Side chains at the interface between a nanobody and an Hpt protein

The binder covers a helical surface of an Hpt protein from Rhodobacterales, where hydrophobic side chains lie among acidic and other polar ones. The binder is a nanobody that reaches this surface with its three loops, CDR1, CDR2 and CDR3. All structures and binding outcomes here are computed, not measured.

Target sequence: MIDWSRVEELRDEIGAEDFDEVDELFLSEVEDRIDLALTKAESESFEEDLHFLKGSALNLGFDQFAQLCGAGEQQAANGLLFERMDEIFSAYKNSKKMFLEHLSPDAGA

Starting nanobody: QLQLVESGGGLVQAGGSMRLSCAASRNIPSSTVGWHRQAPGKQRELVAKILLKSTDYADSVKGRFTISRDNTKNTVYLQMNSLKVEDTAVYYCAAYSYLIGEEYWGQGTQVTVSS

In silico complex, binder last:
């Protein structure tokens, strides 16, 4: 579900002292894009939204979310499948929960 | 597409102060924003950068320049004090998004420090 080696690379690039706060902002930016996509009419294309979400997911190491966004992007390019957006967003929520629990090992998860 | 627009450059006497602004076309709170400068005949160099509250400066400007960010205005500032003739350069704003993996550059603003 998550590529923890990629997460560690990102932590090294950003700096350990800032990583937790920067991650919160990353997740907020992803969620802002999801919220915008959810305001779209069913007739509107989600291709660009899913492209953005796929790239963001890969950079964060959210591999399952990235895979679903990629599949959804291809289907959206063909004018298909508003219904898969709920599945994609559920995968994000699960990935976020796992990611945040990993960052707070002493928080009594 | 993210656009960065620098402003605030111009002519200033040595020992003076100047504030540069970098206005972003959208909110970029998770991005590293930096000021770079290129003097005539020189390579472009990083002057200062900011990510969240964390700042970093080139040794040549420490104690004289301050970078800051106002996310309510999508703007990053470079306050330049105690200016020297060697600070003369075109100053560029750049942003890097770790989330997207993309780098964005402004067109630059000229700063000229006269003795």
């Amino acid at each position: 579900m998550i590529d923890w080696s990629r997460v560690e690379e990102l932590r090294d690039e950003i700096g350990a002292e800032d990583f937790d706060e920067v991650d919160e902002l990353f997740l907020s930016e992803v969620e802002d894009r999801i919220d915008l996509a959810l305001t779209k009419a069913e007739s509107e294309s989600f291709e660009e939204d899913l492209h953005f979400l796929k790239g963001s997911a890969l950079n964060l190491g959210f591999d399952q979310f990235a895979q679903l966004c990629g599949a959804g992007e291809q289907q959206a390019a063909n004018g298909l499948l508003f219904e898969r957006m709920d599945e994609i967003f559920s995968a994000y929520k699960n990935s976020k929960k796992m990611f945040l629990e990993h960052l707070s090992p002493d928080a009594g998860a | 597409q993210l656009q960065l627009v620098e402003s605030g450059g111009g002519l200033v006497q040595a020992g003076g102060s100047m504030r540069l602004s970098c206005a972003a076309s959208r909110n970029i709170p998770s991005s590293t924003v930096g000021w770079h400068r290129q003097a005539p005949g020189k390579q472009r160099e990083l002057v200062a950068k900011i990510l969240l509250k964390s700042t970093d400066y080139a040794d040549s400007v420490k104690g004289r320049f301050t970078i800051s960010r106002d996310n309510t205005k999508n703007t990053v500032y470079l306050q330049m004090n105690s200016l020297k003739v060697e600070d003369t350069a075109v100053y560029y704003c750049a942003a890097y998004s770790y989330l997207i993996g993309e780098e964005y550059w402004g067109q630059g603003t000229q700063v000229t420090v006269s003795s």

Numbering runs sequentially along each chain, not by an antibody scheme. Each design is made from the template, meaning the best design so far, and compared with it.

Binder P29, in CDR1, rests against target L25. How does P29I affect the bound state? Its predicted stability is about the same, so the template keeps proline. Isoleucine also meets L25, apparently trading one nonpolar contact for an equivalent one.

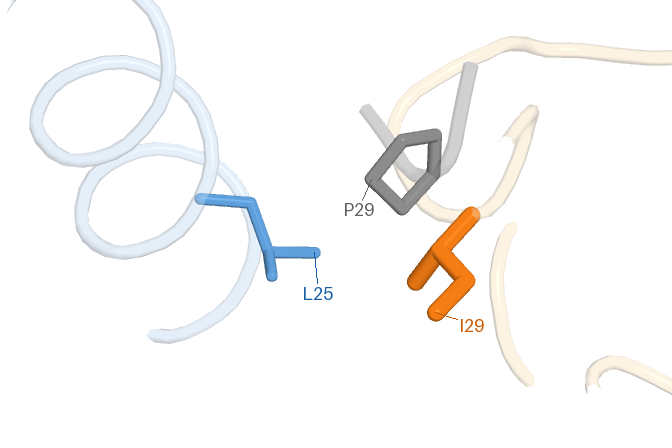
Binder P29I beside target L25, with the old side chain gray, the new one orange and the target blue. Only one of the repeated predictions is pictured each time, with dashes for its possible hydrogen bonds; some don't hold up in repeat predictions, and the text doesn't count them.

Binder I100, in CDR3, lies against target F52 and makes a backbone hydrogen bond to target N59. If the template acquires I100T, which way does binding move? Upward, by prediction, and T100 is carried forward. Threonine still touches F52 but lacks the bond to N59, so the contacts do not explain the gain.

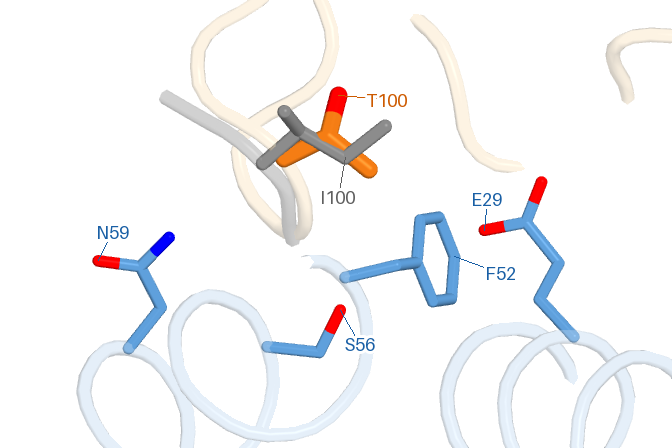
Binder I100T with target E29, F52, S56 and N59.

Binder L51, in CDR2, touches target I14 and V22. Is the binder improved by L51V? It appears not: predicted binding worsens, and leucine stays. No reliable bound arrangement emerges; the shorter valine may reach those residues less well in this template.

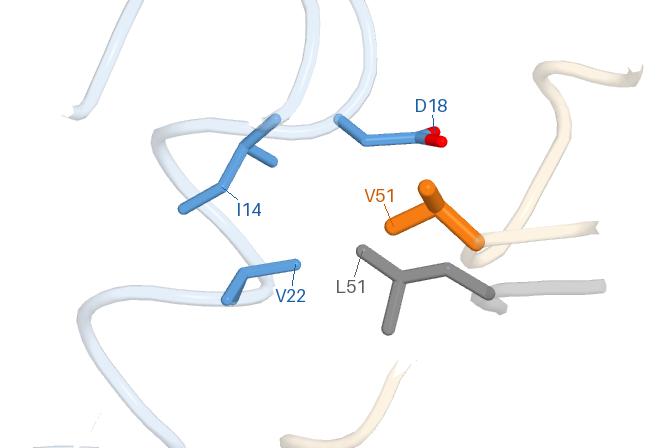
Binder L51V with target I14, D18 and V22.

Binder S30, in CDR1, sits against target L25 and F26 and hydrogen-bonds to target E29. Would the S30N design bind better or worse than the template? Far worse, as computed, so serine remains. The complex cannot be modelled with confidence. Asparagine can also donate a hydrogen bond, but may be too large to do so here.

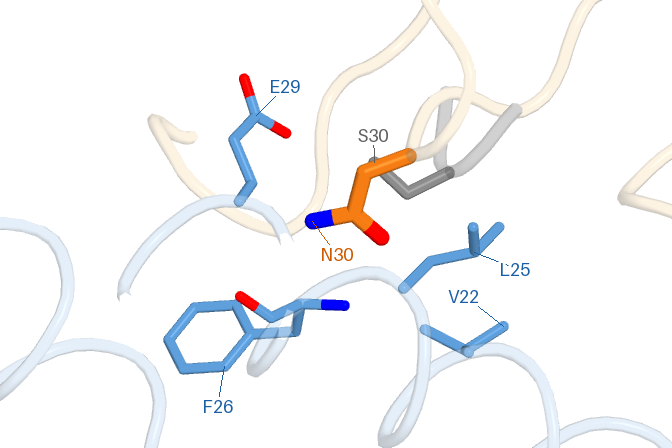
Binder S30N with target V22, L25, F26 and E29.

Binder G101, in CDR3, only grazes target N59. Does G101S make a better or a worse binder? A better one, in the prediction, and S101 joins the template. Serine forms a hydrogen bond to N59, and turning a marginal contact into a defined polar one probably accounts for the gain.

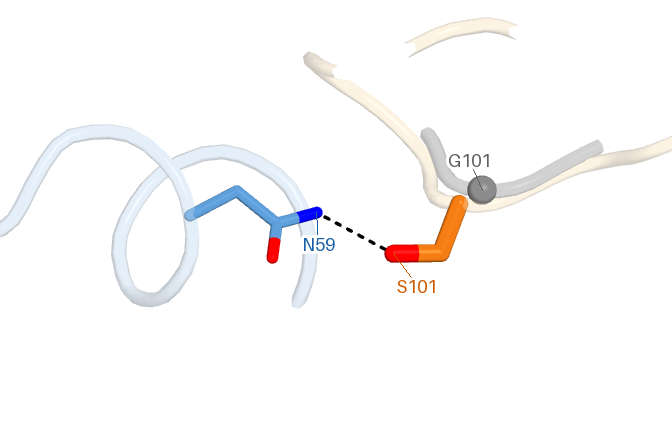
Binder G101S beside target N59.

Binder L52, in CDR2, nestles against target D18, E21 and V22. Is L52G positive, negative or null for affinity? The predicted effect is negative, and leucine is retained. Glycine merely brushes target E21 and L25. Binder R26 gains a salt bridge to target E29, and binder K53 gains packing and a backbone hydrogen bond with E21, but these seem not to repay the loss of leucine's bulk.

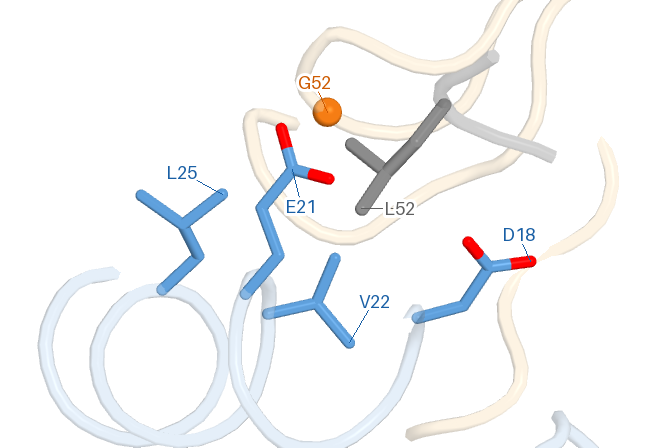
Binder L52G with target D18, E21, V22 and L25.

What does S30L, replacing the binder serine that touches target L25 and F26 and bonds to target E29, do to the bound state? The modelled complex is greatly destabilised, and the template stands. Leucine contacts target V22, L25 and F26 but cannot bond to E29. CDR2 gains backbone hydrogen bonds to target D18, while binder Y98 loses target F26 and binder L99 loses target V30 and S56. The extra bulk plausibly shifts how the nanobody sits.

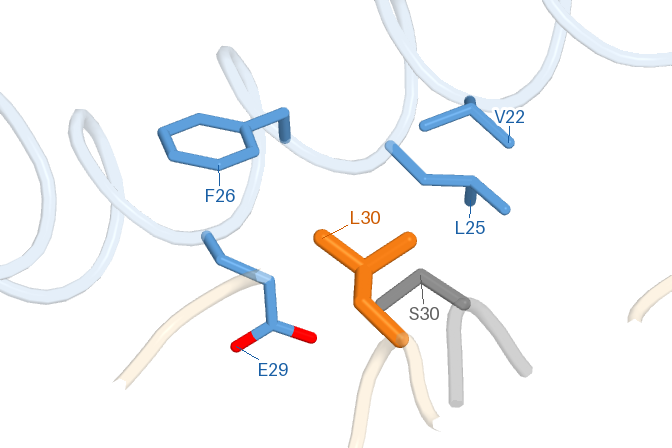
Binder S30L with target V22, L25, F26 and E29.

Binder L99, in CDR3, fits among target F26, E29, V30, S56 and L60, with a backbone hydrogen bond to target N59. Where would L99D take binding? Steeply downward, by prediction, so L99 stays. There is no dependable structure to inspect, but placing a carboxylate in a largely nonpolar hollow beside a glutamate is likely to be costly.

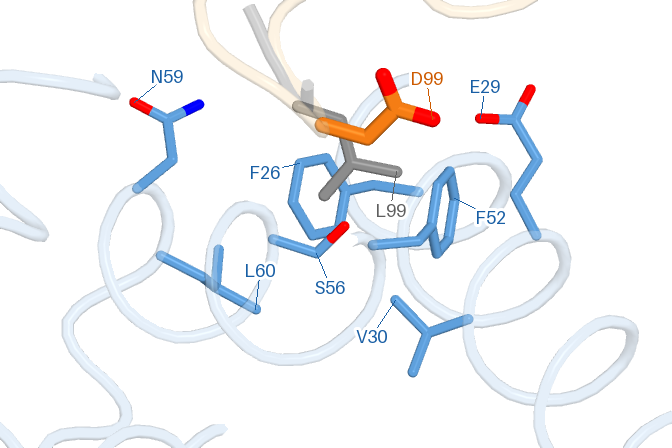
Binder L99D with target F26, E29, V30, F52, S56, N59 and L60.

Binder P29 touches target L25, and binder S54, in CDR2, hydrogen-bonds to target D18. Is the binder improved by P29I and S54G together? It appears so: predicted binding strengthens, and both are carried forward. I29 keeps the L25 contact, and G54 bonds to D18 through its backbone. Binder L52 adds a backbone bond to D18 and contact with L25, and binder K53 reaches target E17. Glycine may let the loop settle around D18, and P29I alone made little difference earlier, but S54G is untested by itself, so the gain belongs to the pair.

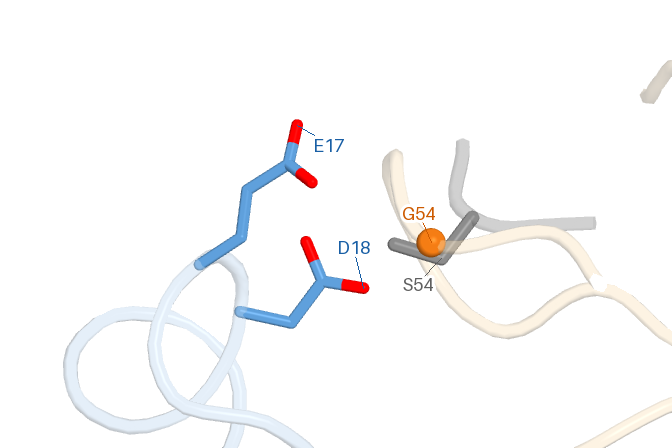
Binder S54G with target E17 and D18.

Binder L51 still touches target I14 and V22. Would the L51V design bind better or worse than the present template? Better, as computed, and V51 is adopted. Valine lies against target D18 instead. The same replacement hurt before G101S, P29I and S54G were present, which suggests that the altered loop now accommodates a smaller residue. A replacement's effect can depend on its surroundings.

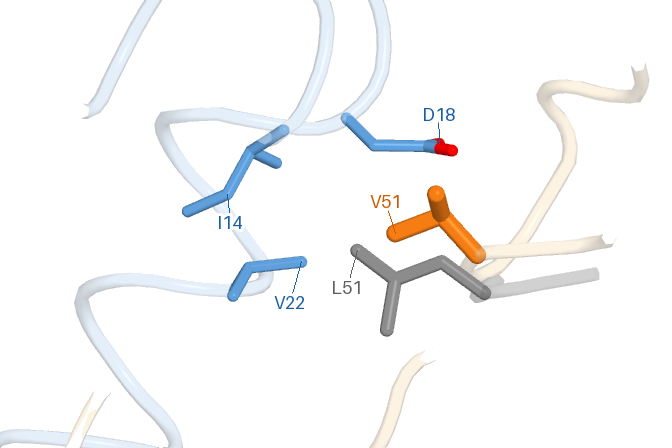
Binder L51V with target I14, D18 and V22.

Binder S30 meets target L25, F26 and E29, while binder Y98, in CDR3, lies across target L10, E13 and F26. Do S30G and Y98V together give a better or a worse binder? A far worse one, in the prediction, and neither is kept. The binding geometry is uncertain. One replacement removes a bonding hydroxyl and the other an aromatic ring, and their effects cannot be separated.

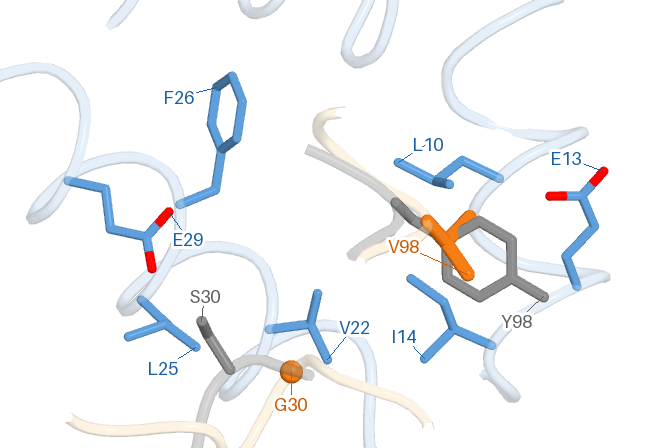
Binder S30G and Y98V with target L10, E13, I14, V22, L25, F26 and E29.

How would you rate S30D for affinity, given that this binder serine touches target L25 and F26 and bonds to target E29? Strongly negative, by prediction, so serine stays. Aspartate holds no stable contact with the target; binder Y98 also loses target E13, and binder L99 loses target V30 and S56. Repulsion from E29 probably disturbs the wider interface.

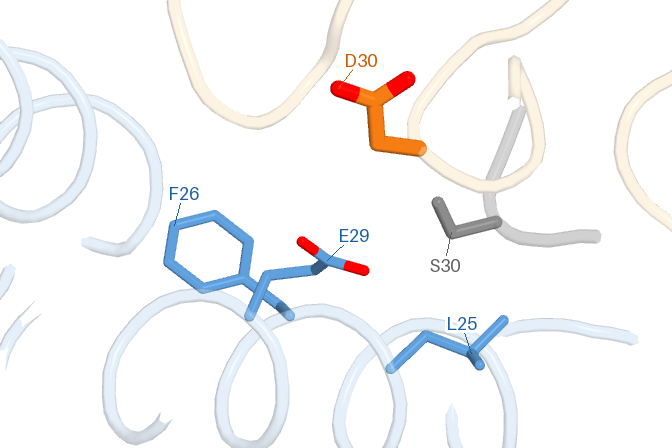
Binder S30D with target L25, F26 and E29.

Binder L52 now contacts target D18, E21, V22 and L25, and its backbone bonds to D18. How would you characterise the impact of L52K on the bound state? The modelled complex is much less stable, and leucine remains. Lysine keeps most of these contacts and adds a salt bridge to E21, but loses V22. An exposed charge pair is presumably worth less here than leucine's hydrophobic fit.

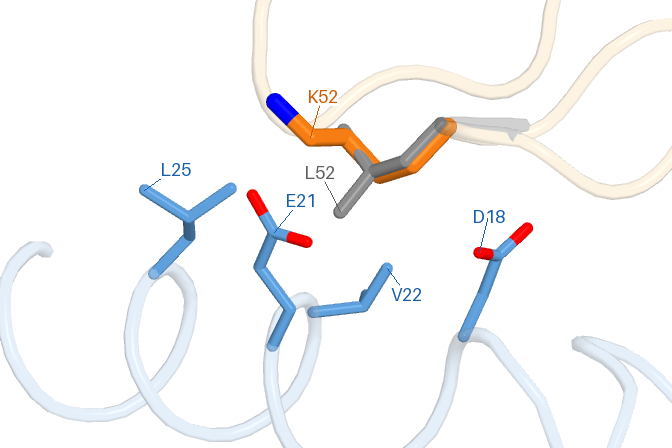
Binder L52K with target D18, E21, V22 and L25.

Binder S101 hydrogen-bonds to target N59. Supposing the template takes on S101V, which way does binding go? Sharply downward, as computed, so S101 stays. No trustworthy placement emerges. Valine has no hydroxyl, and its branched side chain may also crowd the site.

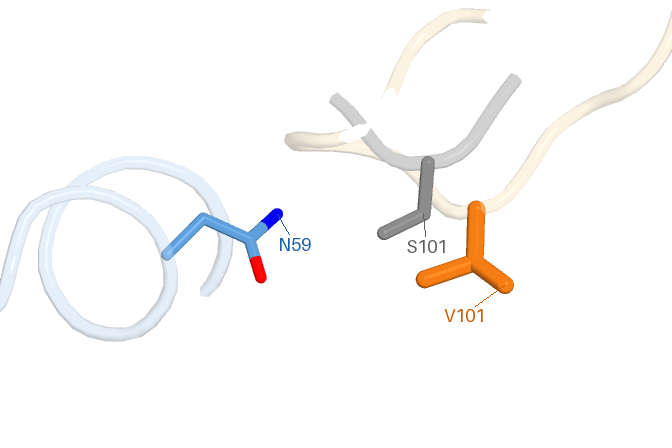
Binder S101V, laid onto the template's pose, beside target N59.

Is the binder improved by S30V, in place of the serine that lies against target L25 and F26 and bonds to target E29? It appears not: predicted binding is far weaker, and the template is unchanged. Valine keeps L25 and F26 but forfeits the hydrogen bond. Binder Y98 gains contacts with target I14 and N59, while binder L99 exchanges target V30, S56 and L60 for F52. Nonpolar contact alone seems insufficient at this position.

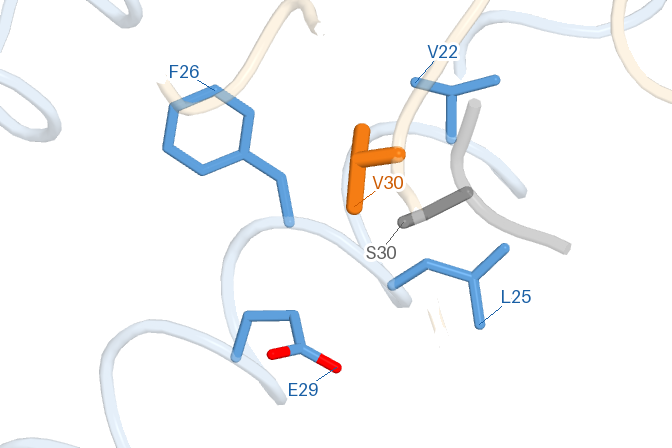
Binder S30V with target V22, L25, F26 and E29.

Binder Y98 covers target L10, E13 and F26. Would the Y98I design bind better or worse than the template? Far worse, by prediction, so tyrosine is retained. The new contacts cannot be assigned reliably, but isoleucine probably cannot span the surface that the broad ring covers.

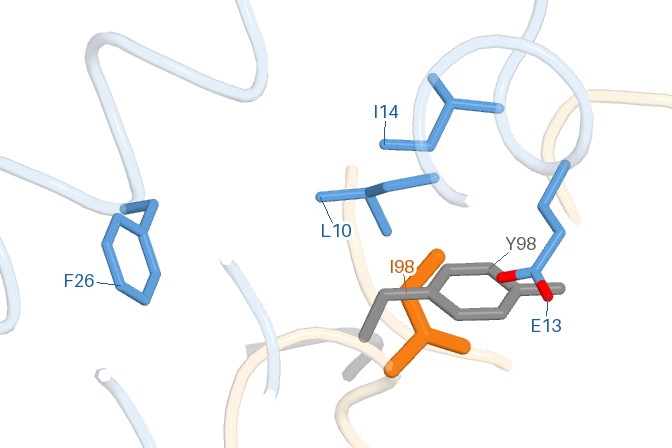
Binder Y98I with target L10, E13, I14 and F26.

Binder L52 touches target D18, E21, V22 and L25, binder K53 forms a salt bridge with E21, and both bond to D18 through the backbone. Are L52I and K53R together positive, negative or null for affinity? The predicted effect is strongly negative, and neither is adopted. The model settles on no convincing complex. Although both replacements are conservative, branching nearer the backbone or a larger charged group could upset the loop, and neither can be blamed individually.

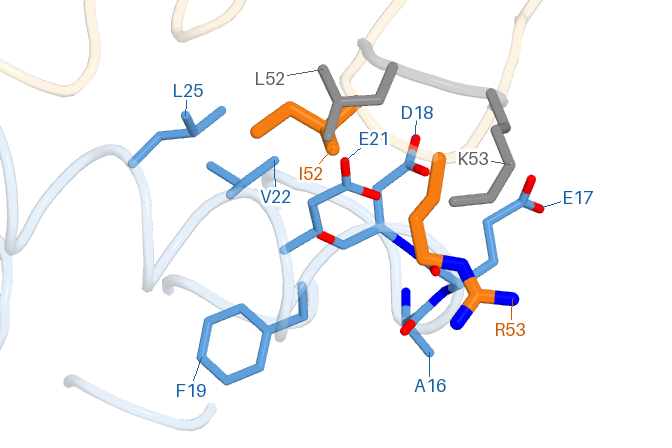
Binder L52I and K53R, laid onto the template's pose, with target residues including D18, E21, V22 and L25.

The best design overall carries P29I, L51V, S54G, I100T and G101S. It is predicted to bind far better than the start, with a confidently modelled interface.

Its sequence: QLQLVESGGGLVQAGGSMRLSCAASRNIISSTVGWHRQAPGKQRELVAKIVLKGTDYADSVKGRFTISRDNTKNTVYLQMNSLKVEDTAVYYCAAYSYLTSEEYWGQGTQVTVSS

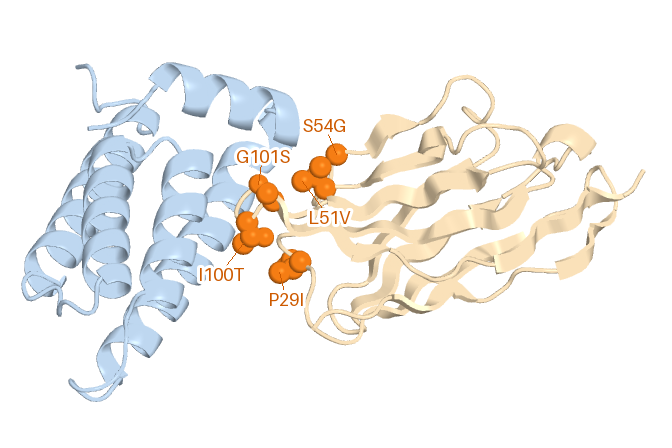
The final complex, with the target pale blue, the binder pale orange and the side chains that differ from the start as orange spheres.

Against this target, the predictions favor closely fitted hydrophobic side chains supported by small hydrogen-bonding ones. Binder L99 supplies a leucine for the hollow lined by target F26, V30 and L60, binder Y98 an aromatic ring across target L10, E13 and F26, and binder L52 a leucine against target V22 and L25. Serine is preferred at binder positions 30 and 101, where it bonds to target E29 and N59 respectively.

The predictions also favor a CDR2 backbone that hydrogen-bonds to target D18, as it does with glycine at binder position 54, and they favor V51 only in the later template that includes this glycine. Threonine is preferred to isoleucine at binder position 100, while position 29 accepts proline or isoleucine. They argue against larger or acidic residues at binder position 30, a negative charge at 99, loss of the ring at 98, valine at 101, and giving up leucine at 52, even for a salt bridge.